Antibody variants against a head decoration protein

Target, the head decoration protein from Pseudomonadota: MPTFTEPLNLGDLLKYEAPNLYSRDRITVASGQNLPLGAVLGIVTASGKYKQIDPSADDGTQVAAGVLIQPCDASTADRSDGLLISRHAIVSEHALAWPAAITSDEQLAAIAQLKALGVLVRQGV

Starting antibody Fv, with heavy (HC) and light (LC) chains each numbered sequentially: VH: EVQLVESGGGLVQPGRSLRLSCTASGFDFSLFWMSWVRQAPGKGLEWVAEILNLGDDVHTEYAESVKGRFTISRDDSKSIVYLQMNSLRTEDTALYYCTRFGLGPPSENFPEEYSREVWGKGTTVTVSS VL: DIQMTQSPSSVSASVGDRVTITCRASQSIAGVVNWYQQKPGKAPKLLIYAHFFLASGVPSRFSGSGSGTDFTLTISSLQPEDFASYFCQQYGVDSSTFGGGTKVEME

Predicted starting complex, target first:
């Protein structure tokens, strides 16, 4: 393995998923975001579009809805090619990508919300 | 037709044991998480236990009121969830429901029925002297 | 564990009324809040999951709101089939608790 800095890959994040890709959704990521693999997303209830989780929001994105499994650059326009683990999977806690201002308690709440969807977060080594 | 059918309830004395069964049909049982919820006569709902089957891992959780006395288990080859209830008390008297979790929000990537949470009709347990 | 205090315990209402049911958690909820409907002699039915989202097949007159410790189920225009008992549920990492229930009955 090379010993240079590189982005996390799917194997660093996804430890198990349901058969037949039932765990995955193709989603629209709302414009104005550039999100890495592992980003925890919420849904804007009015539009059905996804944004990185924002615990202080009141538009629905304060509740975790899944984990992004490939990078998505929606900085200038919506992207309809987002790929999300929405259910029935195990992900590594250390590979999750959080918004800069999120607190530990808010991360814990989001992890509990992912469990309610069937996405278990594990501390794996 | 998706169905959950509970059985094994009855009248027992305090301190005795019962084993409840929940027979599932009409869906791919191994894909789903299962739970037990009870409702005492004239009372509200009380979550009892859940069993999460993810690959080779099996994770269980219990309400504090039953921890150490009740054991949830499953047999995927028979599509059955069990609740072993030991050291029964009068406060365990209730209608016991078996539940199937939905897989999550509706999606075009799996059968729509899989998003639904499903409940059985329940089996009655009465613990009395 | 977290206690869910549901109010009111009962409400008398007429068809067409707006009905609001609240649940208060004993401490801030880390997980989600769900809402269930139960008719006499029947198993509960999921209405709202993860605070706000309608379960499949649930009419849009039902809505959920809230955060932190305070959560609300609203029925915007009560229909005859909505006379039932309603329960909130918190579902967390290692626990789940239901509220005590609210009976919505015909005036």
């Amino acid at each position: 393995m090379p010993t240079f800095t590189e982005p996390l890959n799917l194997g660093d994040l996804l430890k198990y998923e349901a058969p037949n890709l039932y765990s995955r959704d193709r989603i629209t990521v709302a414009s104005g975001q550039n999100l890495p693999l592992g980003a925890v997303l919420g849904i804007v209830t009015a539009s059905g579009k996804y944004k990185q989780i924002d615990p202080s929001a009141d538009d629905g994105t304060q509740v975790a809805a899944g984990v992004l499994i490939q990078p998505c650059d929606a900085s200038t326009a919506d992207r309809s090619d987002g790929l999300l683990i929405s259910r029935h999977a195990i992900v590594s806690e250390h590979a999750l990508a959080w918004p800069a201002a999120i607190t530990s308690d808010e991360q814990l709440a989001a992890i509990a919300q992912l469990k309610a969807l069937g996405v278990l977060v594990r501390q794996g080594v | 037709e998706v169905q959950l059918v509970e059985s094994g309830g009855g009248l027992v004395q305090p301190g005795r044991s019962l084993r409840l069964s929940c027979t599932a049909s009409g869906f791919d049982f191994s894909l789903f998480w299962m739970s037990w919820v009870r409702q005492a006569p004239g009372k509200g709902l009380e979550w009892v236990a859940e069993i999460l089957n993810l690959g080779d891992d099996v994770h269980t959780e219990y309400a504090e009121s039953v921890k150490g006395r009740f054991t949830i288990s499953r047999d995927d080859s028979k599509s059955i969830v069990y609740l072993q209830m030991n050291s029964l008390r009068t406060e365990d008297t209730a209608l016991y429901y078996c539940t199937r979790f939905g897989l999550g929000p509706p999606s075009e990537n799996f059968p729509e029925e899989y998003s639904r949470e499903v409940w059985g009709k329940g089996t009655t347990v009465t613990v009395s002297s | 564990d977290i206690q869910m205090t549901q109010s009111p315990s009962s409400v008398s209402a007429s068809v067409g009324d707006r009905v609001t049911i609240t649940c208060r958690a004993s401490q801030s909820i880390a997980g989600v809040v769900n809402w269930y409907q139960q008719k006499p002699g029947k198993a509960p039915k999921l209405l709202i999951y993860a605070h706000f989202f309608l379960a499949s097949g649930v009419p849009s007159r039902f809505s959920g709101s809230g955060s932190g410790t305070d959560f609300t189920l609203t029925i915007s225009s009560l229909q005859p089939e909505d006379f039932a008992s309603y329960f909130c549920q918190q579902y967390g990492v290692d626990s789940s608790t239901f509220g005590g229930g609210t009976k919505v009955e015909m005036e």

All structures and binding effects here are computed rather than measured, and may be mistaken.

Step 1. Problem: LC Phe53 rests against target Thr45. What follows from changing phenylalanine 53 to arginine? Solution: Computed binding goes up, and this variant becomes the template, the design on which further changes are made. LC Arg53 hydrogen-bonds to the backbone of target Gly60. A long hydrogen-bond donor probably suits this loop better than an aromatic ring.

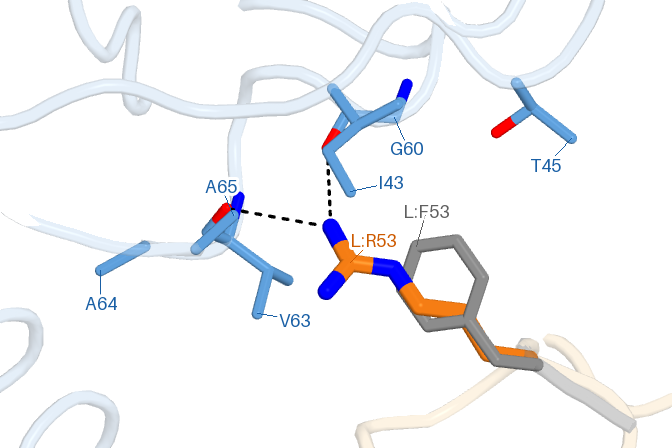
LC phenylalanine 53 (gray) to arginine (orange), with target residues including Ile43, Thr45 and Gly60 in blue. The close-ups each come from a single predicted structure, whose polar contacts are dashed; the text counts only contacts that most of the models share.

Step 2. Problem: LC Val93 touches target Ala112, and its backbone hydrogen-bonds to target Lys115. How does valine 93 to leucine fare? Solution: The change is expected to enhance affinity and joins the template. Leucine keeps the backbone bond and lies against target Leu108, Ile111, Ala112 and Lys115. Fuller coverage of this largely nonpolar helix face likely outweighs a lost contact between HC Leu52 and target Leu120.

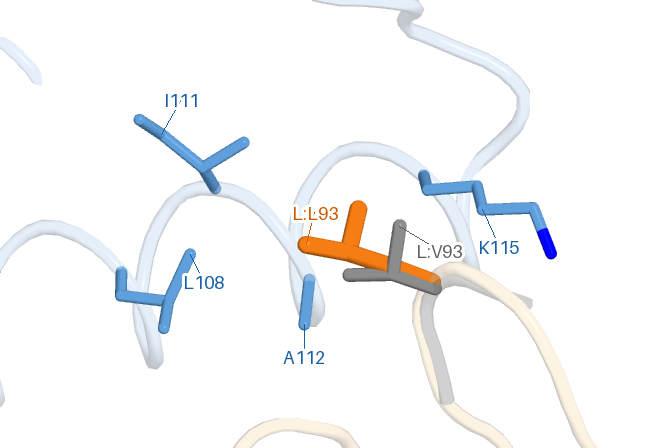
LC valine 93 to leucine, with target Leu108, Ile111, Ala112 and Lys115.

Step 3. Problem: LC Asp94 only grazes target Lys115. What is the effect of aspartate 94 to isoleucine? Solution: It is predicted to be tolerated, and the template stays as it is. Isoleucine is just as peripheral, which suggests that the negative charge adds little here.

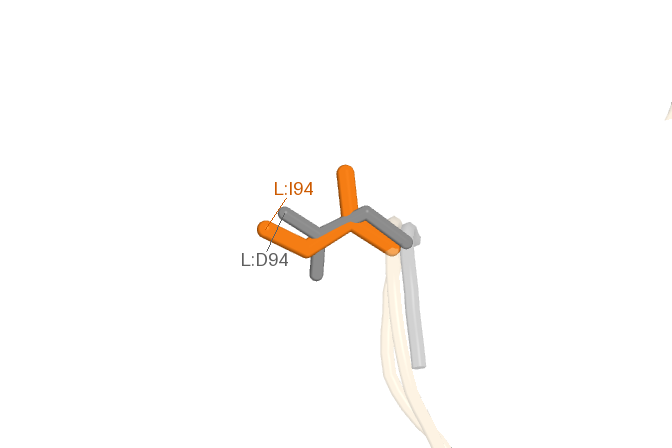
LC aspartate 94 to isoleucine, with no target residue near enough to show.

Step 4. Problem: HC Tyr114 brushes target Tyr22. Does changing tyrosine 114 to valine matter? Solution: Computed binding holds about level, so the template keeps tyrosine. Valine makes no lasting target contact, and hydrogen bonds elsewhere are both lost and gained. The ring's marginal contact appears dispensable.

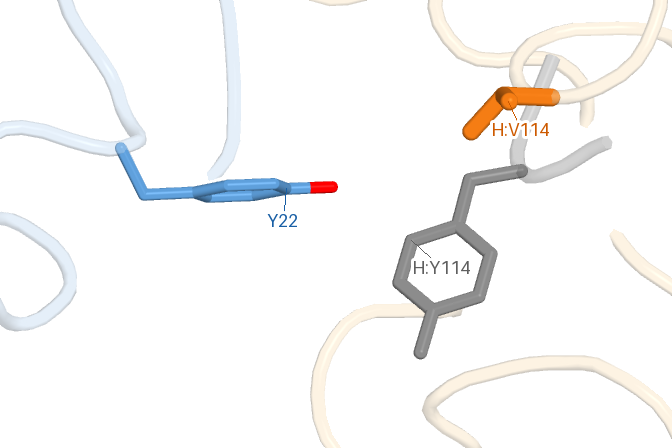
HC tyrosine 114 to valine, with target Tyr22.

Step 5. Problem: HC Asp57 forms a salt bridge with target Arg122, HC Tyr114 skims target Tyr22, and LC Ala30 meets target Ala109. What happens on combining HC aspartate 57 to glutamate, HC tyrosine 114 to glutamate and LC alanine 30 to lysine? Solution: The combination is favored by the calculation, and all three changes enter the template. HC Glu57 keeps the salt bridge and now also leans on target Ile90 and Arg122. HC Glu114 sits against target Tyr22, and LC Lys30 against target Ala109. The extra reach at HC 57 may help, but this step cannot apportion the credit.

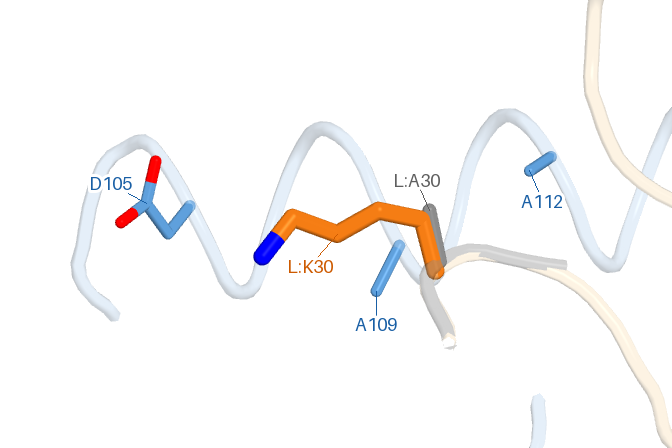
LC alanine 30 to lysine, with target Asp105, Ala109 and Ala112.

Step 6. Problem: LC Lys30 contacts target Ala109. What does lysine 30 to valine do? Solution: Expected affinity is about the same, and lysine remains. Valine touches target Leu108 instead, so neither a positive charge nor a long side chain seems necessary beside this part of the helix.

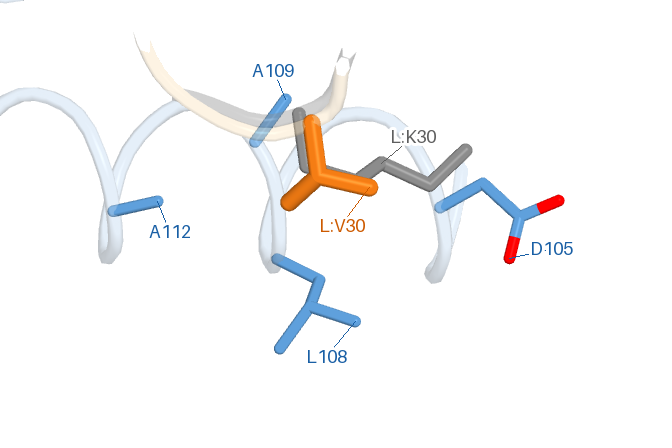
LC lysine 30 to valine, with target Asp105, Leu108, Ala109 and Ala112.

Step 7. Problem: HC Phe110 nestles against target Tyr22, Arg87 and His88. How does phenylalanine 110 to leucine compare? Solution: Leucine is predicted to be tolerated but is not carried forward. It retains only target Arg87, while neighboring HC Asn109 picks up target Tyr22, perhaps offsetting part of the loss.

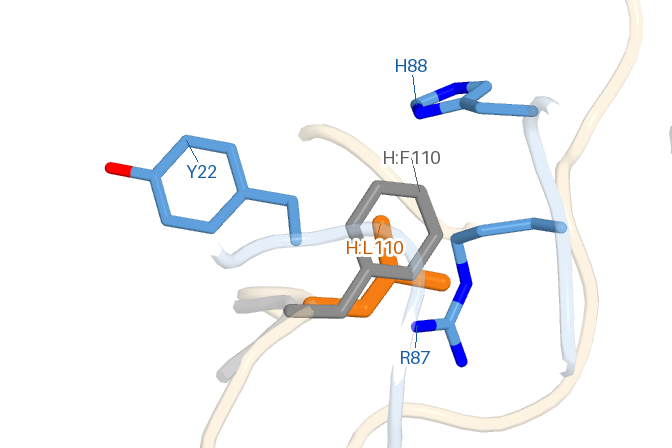
HC phenylalanine 110 to leucine, with target Tyr22, Arg87 and His88.

Step 8. Problem: With HC Phe110 again on target Tyr22, Arg87 and His88, what about phenylalanine 110 to tryptophan? Solution: The calculation has no clear preference, and phenylalanine stays. Tryptophan contacts target Arg87 and His88. All three hydrophobic residues reach target Arg87, so the site appears forgiving about size.

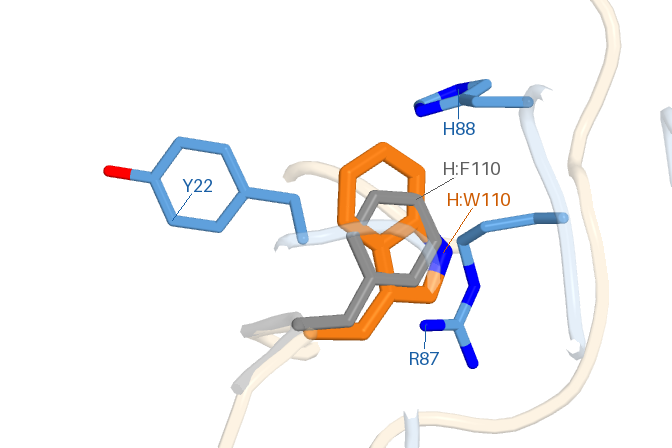
HC phenylalanine 110 to tryptophan, with target Tyr22, Arg87 and His88.

Step 9. Problem: HC Phe32 has no consistent contact with the target. What comes of phenylalanine 32 to tyrosine? Solution: Computed binding hardly moves, leaving the template unchanged. Tyrosine just reaches target His88, and its added hydroxyl apparently finds no useful partner there.

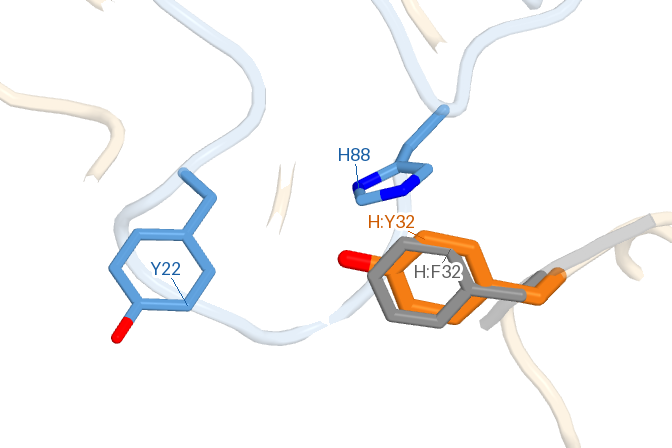
HC phenylalanine 32 to tyrosine, with target Tyr22 and His88.

Step 10. Problem: HC Gly55 lightly touches target Tyr16, LC Tyr91 lies on target Lys115 and Ala116, and LC Asp94 grazes that same lysine. What results from HC glycine 55 to serine, LC tyrosine 91 to valine and LC aspartate 94 to glutamate together? Solution: The set is predicted to be damaging and is dropped. HC Ser55 presses on target Tyr16, but nearby HC Leu54 and Glu57 lose target Ala89 and Ile90, respectively. LC Val91 keeps only target Ala116, and LC Glu94 has no stable contact. Thinner packing around target Lys115 is a plausible cause, as is a disturbed HC loop, but no single change can be blamed.

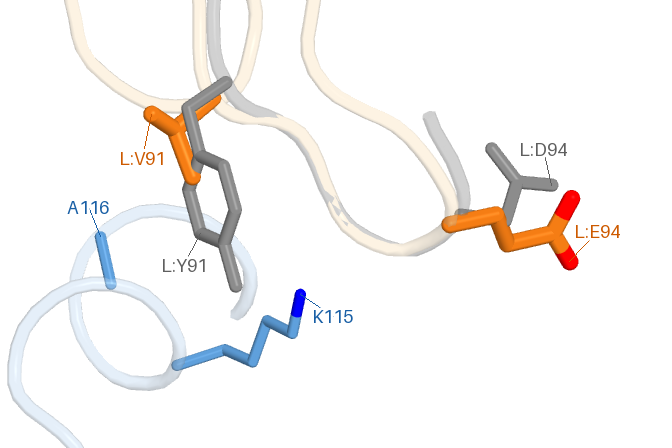
LC tyrosine 91 to valine and LC aspartate 94 to glutamate, with target Lys115 and Ala116.

Step 11. Problem: HC Glu117 makes no sustained target contact. What is expected of glutamate 117 to aspartate? Solution: The change is neutral in the calculation and is not kept. Aspartate also stays off the target, which probably explains the result, although some contacts shift elsewhere.

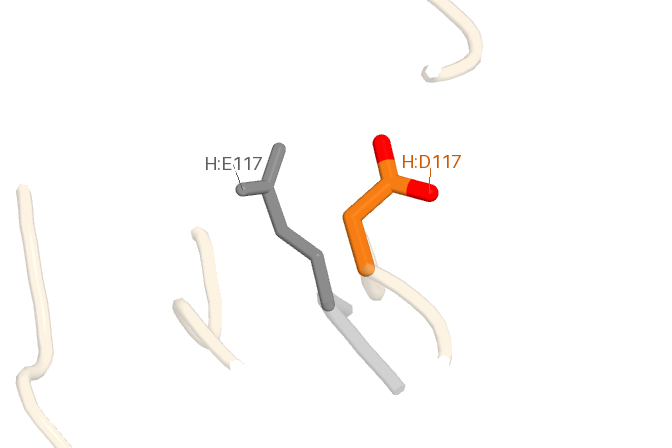
HC glutamate 117 to aspartate, with no target residue close enough to draw.

Step 12. Problem: The backbone of LC Gly92 hydrogen-bonds to target Lys115. How does glycine 92 to glutamine turn out? Solution: It is expected to reduce affinity, so the template retains glycine. The backbone bond disappears, glutamine only skims target Ala112 and Lys115, and LC Arg53 loses its hydrogen bond to target Thr45. The loop may need glycine's small size or backbone flexibility to approach the helix.

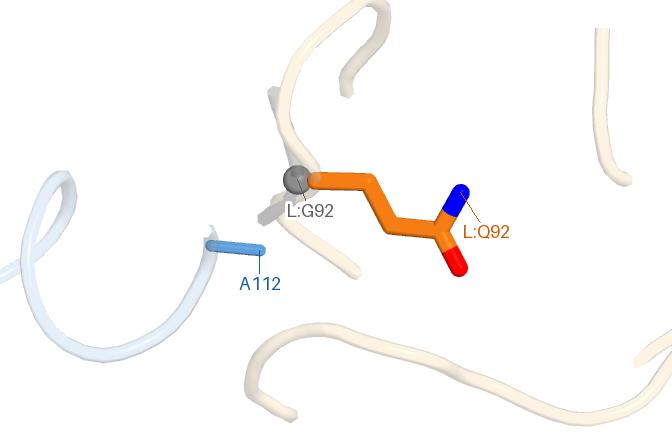
LC glycine 92 to glutamine, with target Ala112.

Step 13. Problem: HC Leu31 hydrogen-bonds through its backbone to target His88, HC Glu57 touches target Ile90 and pairs with target Arg122, and HC Gly104 brushes target Leu117. What is the joint effect of HC leucine 31 to threonine, glutamate 57 to tryptophan and glycine 104 to methionine? Solution: Together they are predicted to be tolerated, and none is adopted. Threonine meets target Ala18 and His88, tryptophan covers target Ile90, Leu120 and Arg122, and methionine reaches target Arg87, His88 and Leu117. This new packing may balance the loss of the salt bridge, the backbone bond and the hold of HC Leu103 on target His88 and Leu117.

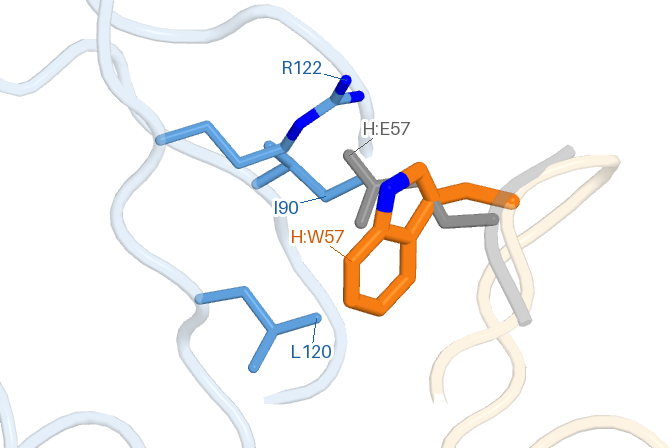
HC glutamate 57 to tryptophan, with target Ile90, Leu120 and Arg122.

Step 14. Problem: HC Glu114 rests on target Tyr22. What happens on reverting glutamate 114 to tyrosine? Solution: Computed binding is essentially unchanged, and glutamate stays. Tyrosine contacts the same residue. This suggests that the gain in step 5 owes more to HC 57, LC 30 or both.

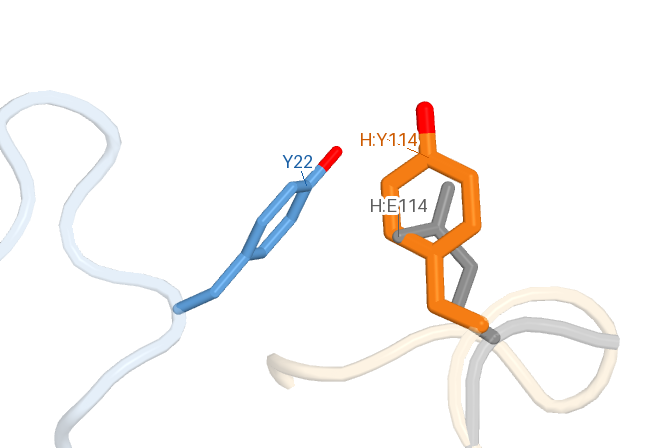
HC glutamate 114 to tyrosine, with target Tyr22.

The best design overall is the template from step 5, carrying HC Glu57 and Glu114 with LC Lys30, Arg53 and Leu93. The calculation favors it over the start by a wide margin and models its interface with confidence.

Its sequence: VH: EVQLVESGGGLVQPGRSLRLSCTASGFDFSLFWMSWVRQAPGKGLEWVAEILNLGDEVHTEYAESVKGRFTISRDDSKSIVYLQMNSLRTEDTALYYCTRFGLGPPSENFPEEESREVWGKGTTVTVSS VL: DIQMTQSPSSVSASVGDRVTITCRASQSIKGVVNWYQQKPGKAPKLLIYAHFRLASGVPSRFSGSGSGTDFTLTISSLQPEDFASYFCQQYGLDSSTFGGGTKVEME

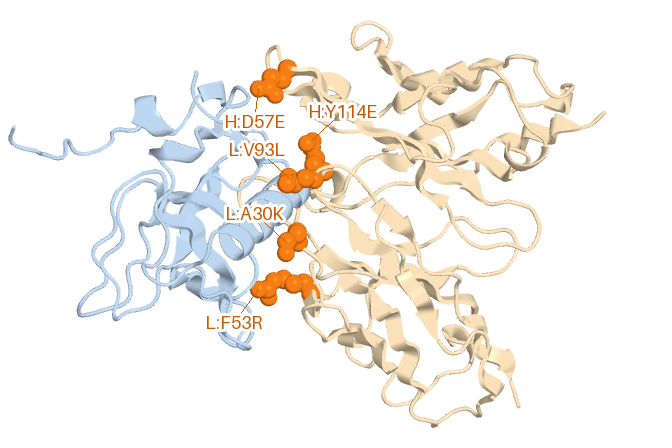
The final complex, with the target pale blue, the binder pale orange and side chains that differ from the start as orange spheres.

What does this target want from a binder? The predictions favor a close fit to the target helix from Leu108 to Ala116, with a nonpolar leucine at LC 93, glycine at LC 92 and, less certainly, an aromatic ring at LC 91. They also favor arginine at LC 53, where it hydrogen-bonds to target Thr45 and the backbones of target Ile43 and Gly60.

In the modelled complex, HC Glu50 forms a salt bridge with target Lys115, while HC Trp33 and Leu54 cover the surface around target Leu120, though none of these is varied. HC Glu57 complements target Arg122, but a large aromatic residue is tolerated there alongside other changes. HC 110 accepts hydrophobic side chains of several sizes, and LC 30, LC 94 and HC 114 appear permissive.

The predictions argue against a bulky residue such as glutamine at LC 92, and against combining HC Ser55 with LC Val91 and Glu94. Both variants give up contact with target Lys115.